# Shaping a minibinder for a DUF302 protein

This site on a DUF302 domain-containing protein from Bacteroidota poses a mixed chemical problem. Its helices and strands present hydrophobic side chains interspersed with polar groups, and a binder must cover the former without leaving the latter short of hydrogen-bond partners.

Target sequence: MNTGNYYFSTRINGTFEEGEARLREALQAESFGIVSEIDFKSKMQEKLGATIRPYKILGACQVQSAFKALQHEPFIGLLMPCNTVIRESEDGVIEIAVVDTMMTMATVKNADLKCIADEVRLKLQKVILRIEGELE

Starting 68-residue minibinder: GNSSGASGAASAAAEVIFLIFLEYLKEMHENMLKMMLEEGLIDEEQMEEYRELFREMHQEMLDWFRSQ

In silico complex, binder last:
Amino acid sequence: MNTGNYYFSTRINGTFEEGEARLREALQAESFGIVSEIDFKSKMQEKLGATIRPYKILGACQVQSAFKALQHEPFIGLLMPCNTVIRESEDGVIEIAVVDTMMTMATVKNADLKCIADEVRLKLQKVILRIEGELE
Amino acid sequence: GNSSGASGAASAAAEVIFLIFLEYLKEMHENMLKMMLEEGLIDEEQMEEYRELFREMHQEMLDWFRSQ
């Protein structure tokens, strides 16, 4: 598991479609629902006639944590959902990243959100570990 | 604005990307509320209150983008 300033990530072997399936399964296993998604390659081709490498954003939400966050910070919806990314790098390797929720919650400066963010962060780290084959 | 050559094409591309993200956010907020309703965390009156809040947020984002 690679740790960036605002994300946890991994590189995987296989096709983009196989990687996306593993991401969706890992999210479901950690009780995240997918509440929105963008297929950027398809959208850029459709809307602009532009060709880019495969890139998808999946908006993941654990509804219990989201509800608690909204009760403490009404505008937290601007920083939701927990975004996840699957992309093909220039070397053809599939990369998957999940947001580090401690980074997003630090911007809000609301102490009531810290416990919620810590819980979600641990689950998102487990999503990466599941994709790497280190859990279940 | 008015499209005139390359500057207009770049501005149109930026607007397309912004509207893709805005649509993503709108879909996310609605599906999140539907899941909360299904889970019994909110009732229909609370769902409509949150819908109104998010609608105002979405409009403010659009207004901000168009003021750039």
């Amino acid at each position: 598991m690679n740790t960036g300033n605002y994300y946890f990530s991994t590189r995987i072997n296989g096709t983009f479609e196989e990687g996306e399936a593993r991401l969706r399964e890992a999210l479901q296993a950690e009780s995240f629902g997918i509440v929105s998604e963008i297929d950027f390659k398809s959208k850029m081709q459709e809307k602009l006639g532009a060709t880019i490498r495969p890139y998808k954003i999946l908006g993941a939400c654990q509804v219990q944590s989201a509800f608690k966050a909204l009760q403490h910070e009404p505008f937290i919806g601007l920083l939701m959902p927990c975004n996840t990314v699957i992309r093909e790098s220039e070397d053809g390797v599939i990369e998957i990243a999940v947001v580090d929720t401690m980074m997003t919650m630090a911007t809000v400066k609301n102490a009531d959100l810290k416990c919620i963010a810590d819980e979600v962060r641990l689950k998102l780290q487990k999503v990466i570990l599941r994709i790497e084959g280190e859990l279940e | 604005g008015n499209s005139s050559g390359a500057s207009g094409a770049a501005s149109a591309a930026a607007e397309v990307i912004f509207l893709i993200f805005l649509e993503y956010l709108k879909e996310m907020h609605e599906n999140m509320l539907k899941m909360m309703l299904e889970e019994g965390l909110i009732d229909e009156e609370q769902m409509e209150e949150y819908r109104e809040l998010f609608r105002e947020m979405h409009q403010e984002m659009l207004d901000w983008f168009r003021s750039q």

All structures and binding effects here come from computation, not experiment. Each design mutates the baseline, meaning the best binder so far, and is compared with it. Residues belong to the binder unless identified as the target's.

## Design 1

Q: E27, in the first helix, hydrogen-bonds to and rests against target S36. What does E27R do?

A: It is predicted to be neutral and is not kept. Arginine only grazes target V35, S36 and E37, while I17 and E39 lose their packing against target M44 and V63, respectively. The glutamate's hydrogen bond appears dispensable.

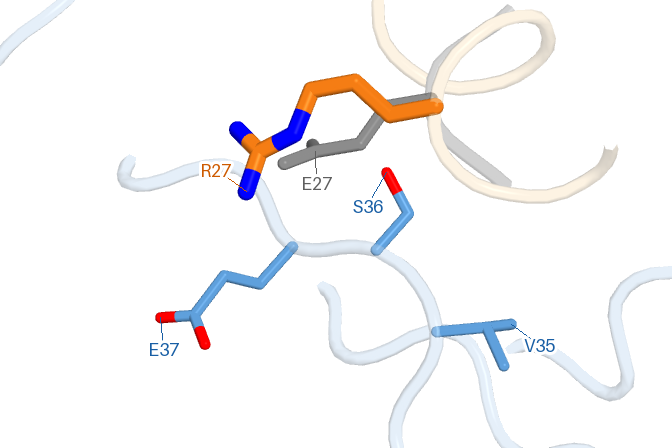
E27R beside target V35, S36 and E37, with the old side chain gray, the new one orange and target residues blue. In every panel, a dashed line is a polar contact in that particular model; the text follows the consensus of the predictions, so the two can differ.

## Design 2

Q: N31 touches target V35, a strand residue, and hydrogen-bonds to its backbone. How does N31Y fare?

A: It scores far below the baseline. No reliable binding pose emerges; the bulky ring probably cannot reproduce the short amide's backbone bond.

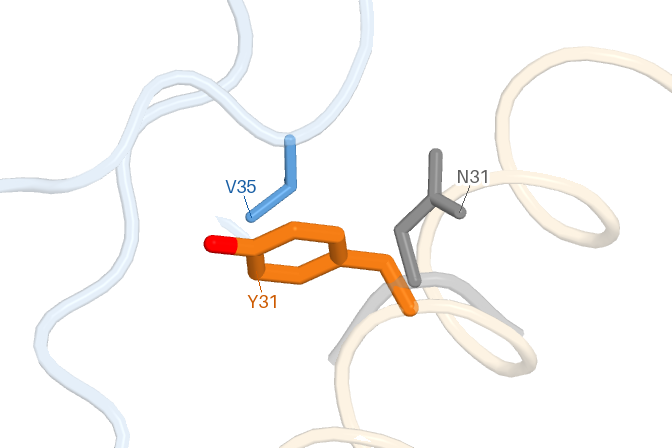
N31Y beside target V35.

## Design 3

Q: I20 lies against target I38 and K43. What follows from I20L?

A: The design scores level with the baseline, which stays. Leucine retains only target K43, and I17 loses target M44, suggesting some tolerance in this packing.

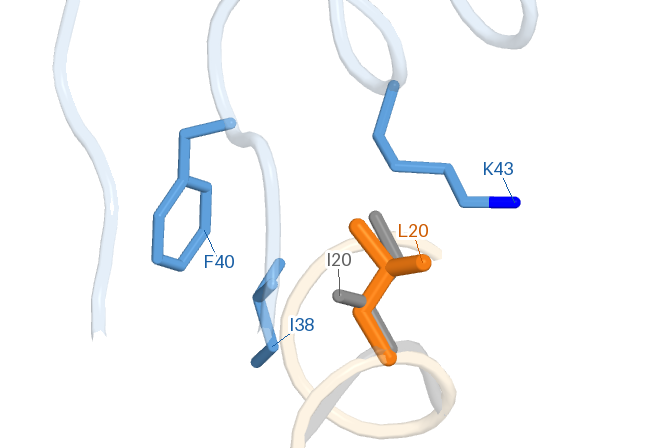
I20L with target I38, F40 and K43.

## Design 4

Q: F21 meets the hydrophobic target residues I38, F40 and I57. What is the effect of F21M?

A: A predicted gain makes this the new baseline. Methionine contacts target F40 and I57, and farther along the helix E39 gains a hydrogen bond to target Q64. A flexible chain may fit this patch more easily than a rigid ring.

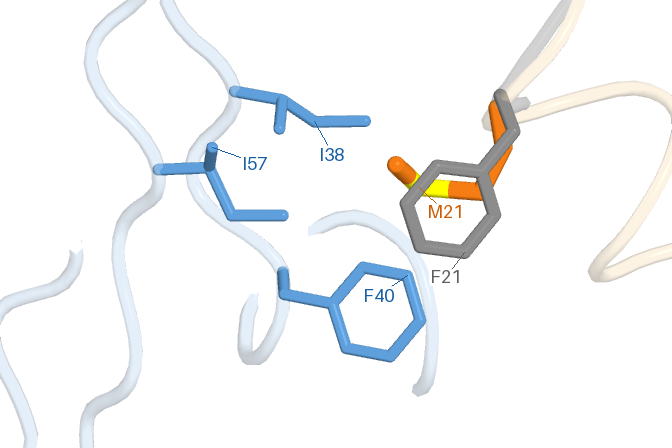
F21M with target I38, F40 and I57.

## Design 5

Q: Y24 sits against target strand residues S36, E37, I38, I57 and N83, hydrogen-bonding to the target's N83 and G59 backbone. How does Y24W compare?

A: The predicted loss is large, and the binder cannot be placed with confidence. Tryptophan is probably too big for this partly polar spot.

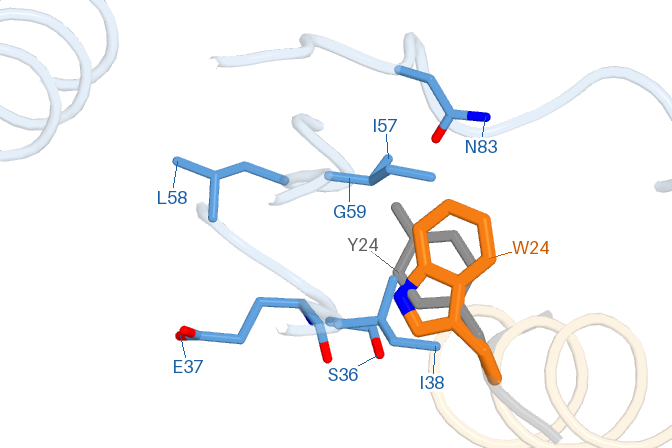
Y24W among target S36, I38, I57, G59 and N83.

## Design 6

Q: The same tyrosine bridges target G59 and N83. What happens with Y24H?

A: This design scores far above the baseline and replaces it. Histidine hydrogen-bonds to target S36 and N83 while touching target I38 and I57. M28 and H29 gain packing against target G59 and G77, respectively. The smaller polar ring may let the helix settle closer.

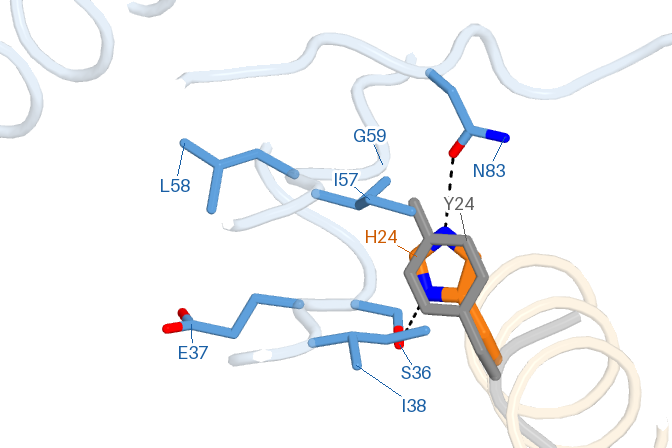
Y24H among target S36, I38, I57, G59 and N83.

## Design 7

Q: A13 touches target L48, L25 grazes target G77 and M80, and loop residue L41 covers target V63, Q64 and F67. What do A13Y, L25I and L41V do together?

A: They are predicted to be strongly deleterious. Y13 adds target M44 and M35 gains target V35, but I25 makes no lasting contact and V41 keeps only target F67. Reduced loop packing may contribute, though the effects cannot be separated.

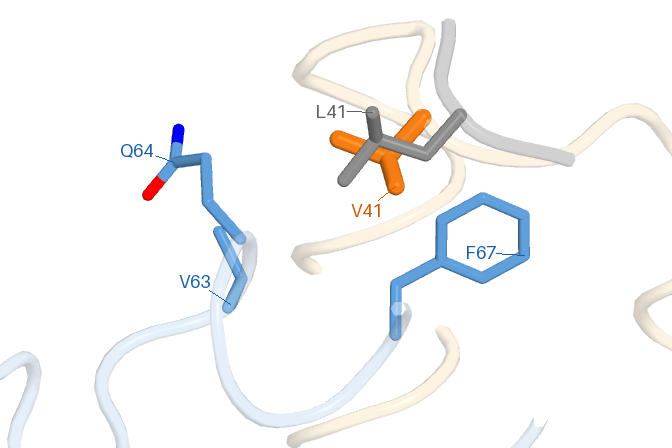
L41V with target V63, Q64 and F67.

## Design 8

Q: L25 only brushes target G77 and M80. How does L25V fare alone?

A: It scores below the baseline. Valine makes no persistent target contact. Such light contacts hardly explain the loss, so valine's β-branching, which suits helices poorly, may matter.

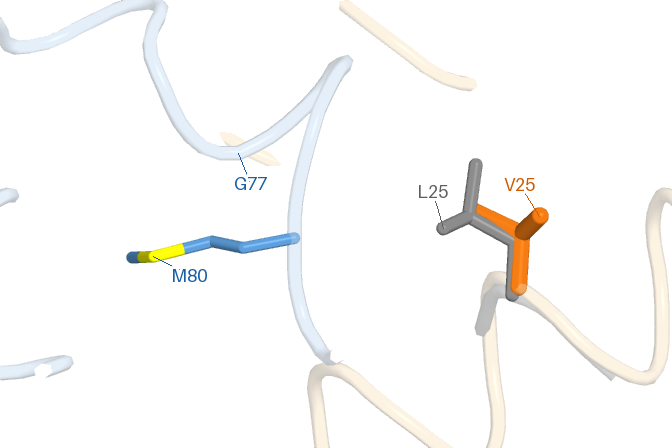
L25V near target G77 and M80.

## Design 9

Q: E27 hydrogen-bonds to target S36, while A12 and second-helix E56 lack stable target contacts. What comes of combining A12R, E27R and E56R?

A: The combination is predicted to be beneficial, and all three mutations carry forward. R12 bonds to the target's K47 backbone and touches its L48. R27 bonds to the target's S36 and E37 backbone, while R56 stays unengaged. The new bonds or the more positive charge could help, but no single mutation can be credited.

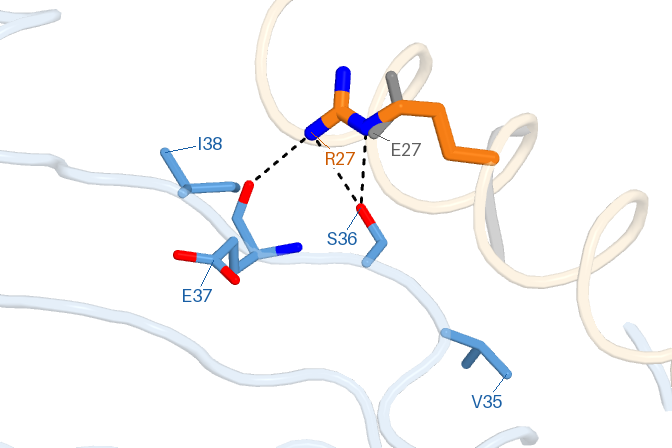
E27R with target V35, S36, E37 and I38.

## Design 10

Q: N31 bonds to the target's V35 backbone, M36 nestles among target V63, A66, F67 and L70, and M57 meets target F75 and L78. What about N31I, M36F and M57Y?

A: A large predicted loss follows, with no dependable pose. Isoleucine cannot make the amide's bond and the rings may crowd their patches, but the cause is unresolved.

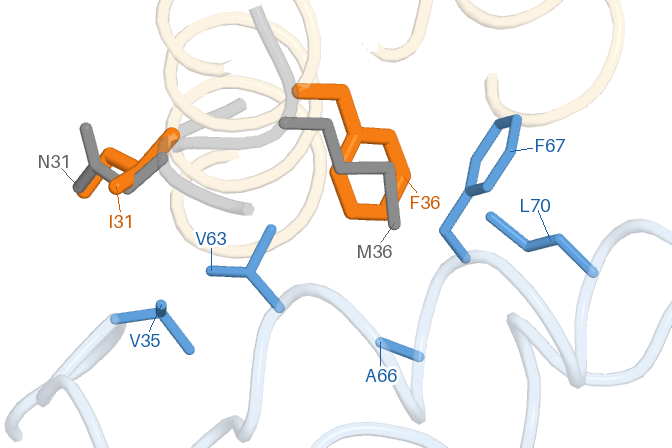
M36F and N31I with target V35, V63, A66, F67 and L70.

## Design 11

Q: L25 skims target G77 and M80. What does L25F change?

A: The result is predicted to be neutral, so leucine stays. Phenylalanine reaches target L78 without evident benefit. This position may accept extra bulk more readily than β-branching.

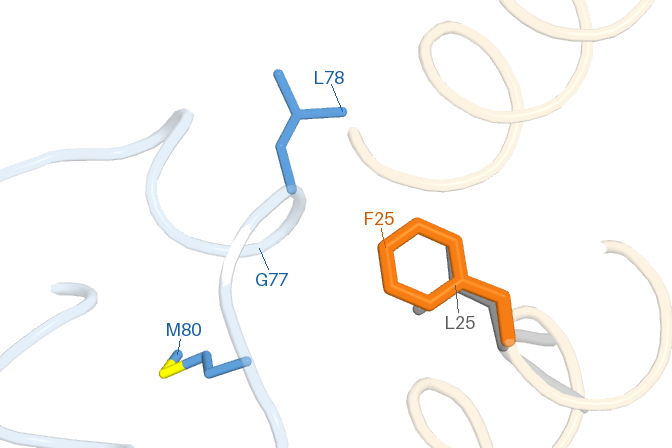
L25F near target G77, L78 and M80.

## Design 12

Q: L25 grazes target G77 and M80, R27 bonds to target S36 and E37, and N31 bonds to target V35. How do L25F, R27Q and N31A fare?

A: Together they score far below the baseline. F25 brushes target G77 and L78, Q27 bonds only to target S36, and A31 merely touches target V35. Since L25F alone is neutral, the lost bonds to the strand backbone are the likelier cause.

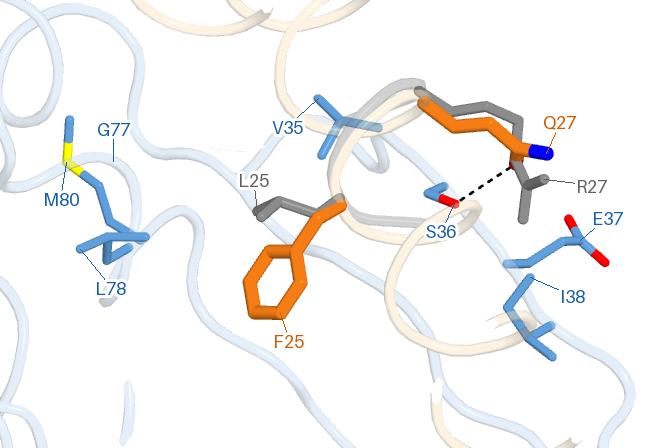
R27Q and L25F with target S36, E37, G77, L78 and M80.

## Design 13

Q: H29 bonds to the backbone of target G77 and M80, N31 to that of target V35, and Y50 leans on target L70. What results from H29N, N31I and Y50V?

A: The set is predicted to be strongly deleterious, leaving the binding geometry uncertain. Disrupted backbone bonds and reduced second-helix packing are both plausible reasons.

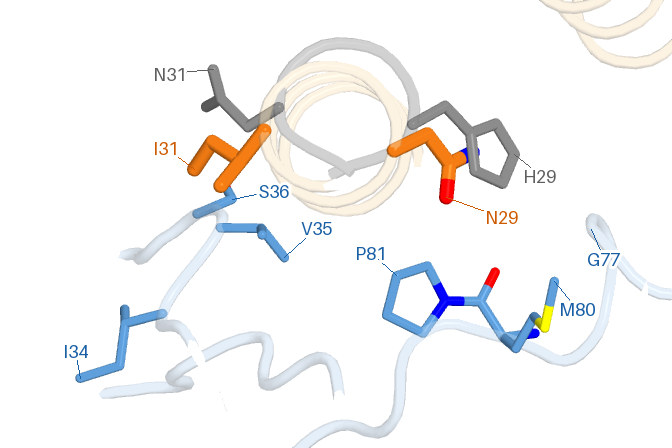
H29N and N31I, overlaid on the baseline's pose, with target V35, G77, M80 and P81.

## Design 14

Q: R12 bonds to the target's K47 backbone and touches its L48. What does R12S do?

A: It scores about the same as the baseline, and arginine is retained. Serine has no consistent target contact, suggesting that R12's contacts contribute little to the gain in design 9.

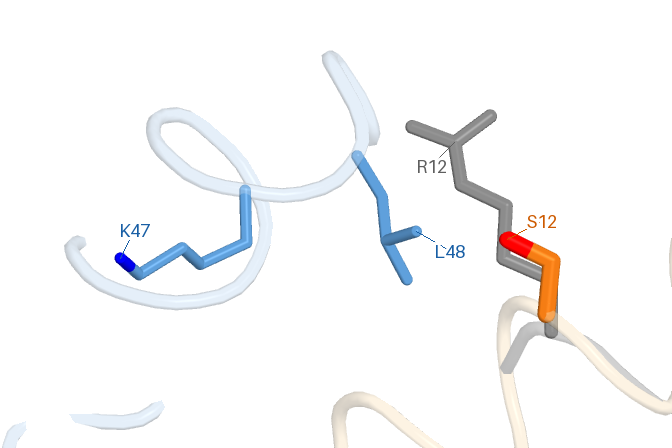
R12S near target K47 and L48.

## Design 15

Q: N31 both touches target V35 and bonds to its backbone. How does N31K compare?

A: It brings a predicted loss. Lysine preserves the packing but not the hydrogen bond, supporting the inference that asparagine's amide matters here.

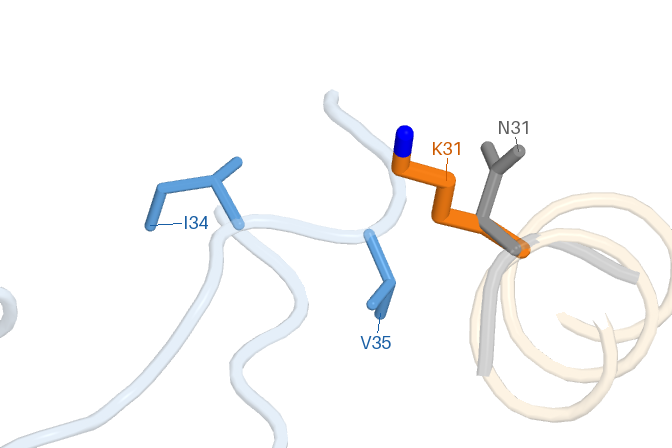
N31K beside target I34 and V35.

## Design 16

Q: M21 now contacts target I38 and I57, M36 meets target V63, A66, F67 and L70, and E39 bonds to target Q64. What follows from M21Y, M36W and E39T?

A: The design scores far below the baseline and yields no trustworthy pose. The aromatics may overfill spaces that suit methionine, and threonine may fall short of target Q64, but neither idea is tested alone.

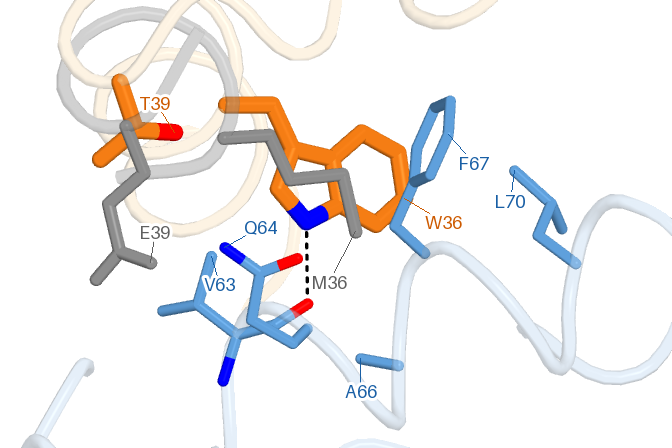
M36W and E39T with target V63, Q64, A66, F67 and L70.

## Design 17

Q: M28 rests among target V35, S36, G59 and P81. What is the effect of M28Y?

A: It is predicted to be deleterious. Tyrosine leaves target S36 but adds target A60, C61 and M80, bonding to the A60 backbone, and H24 gains a backbone bond with target S36. However, H29 loses its bond to target M80, and M32 loses target P81. The ring seems to win contacts at its neighbors' expense.

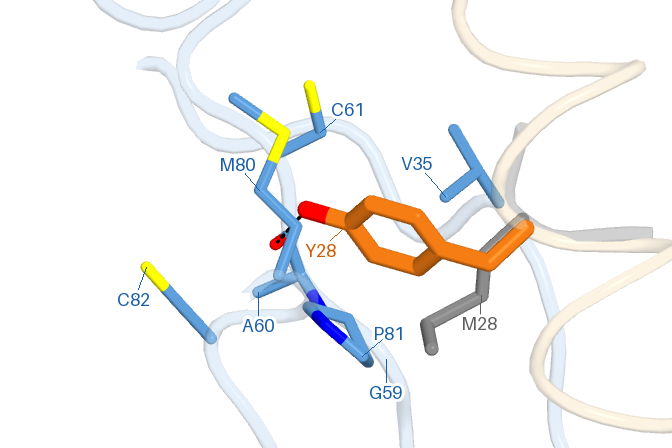
M28Y among target V35, G59, A60, C61, M80 and P81.

## What the predictions favor

Design 9 is the overall best and scores far above the start. It carries A12R, F21M, Y24H, E27R and E56R.

Final sequence: GNSSGASGAASRAAEVIFLIMLEHLKRMHENMLKMMLEEGLIDEEQMEEYRELFRRMHQEMLDWFRSQ

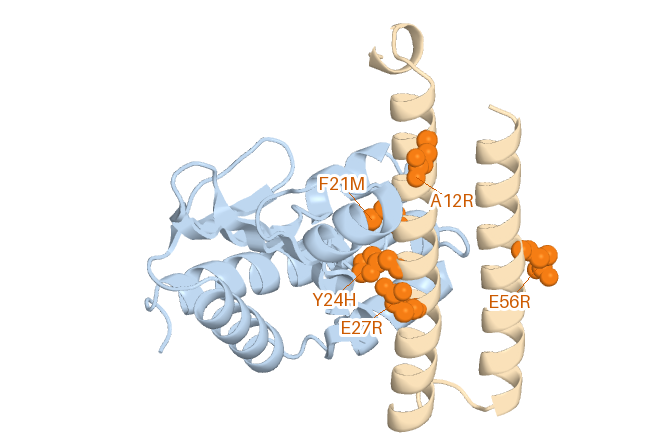
The final complex, with the target pale blue, the binder pale orange and side chains that differ from the start as orange spheres.

The predictions favor compact polar side chains facing the target's strands: histidine at binder position 24 for target S36 and N83, and asparagine at 31 for the target's V35 backbone. R27 and H29 add further backbone bonds, though their individual value is less certain.

Around these, flexible methionines at 21 and 28 are preferred to the aromatics tried. M32, M36 and L41 cover the target helix spanning V63 to L70, while the binder's second helix meets target L70, P74, F75 and L78. Positions 12 and 20 show some tolerance, and 25 accepts leucine or phenylalanine.

The predictions argue against tryptophan at 24, tyrosine at 28, β-branching at 25 and replacing N31. Aromatics at 36 and a shorter residue at 41 also look risky, although that evidence comes only from combined mutations.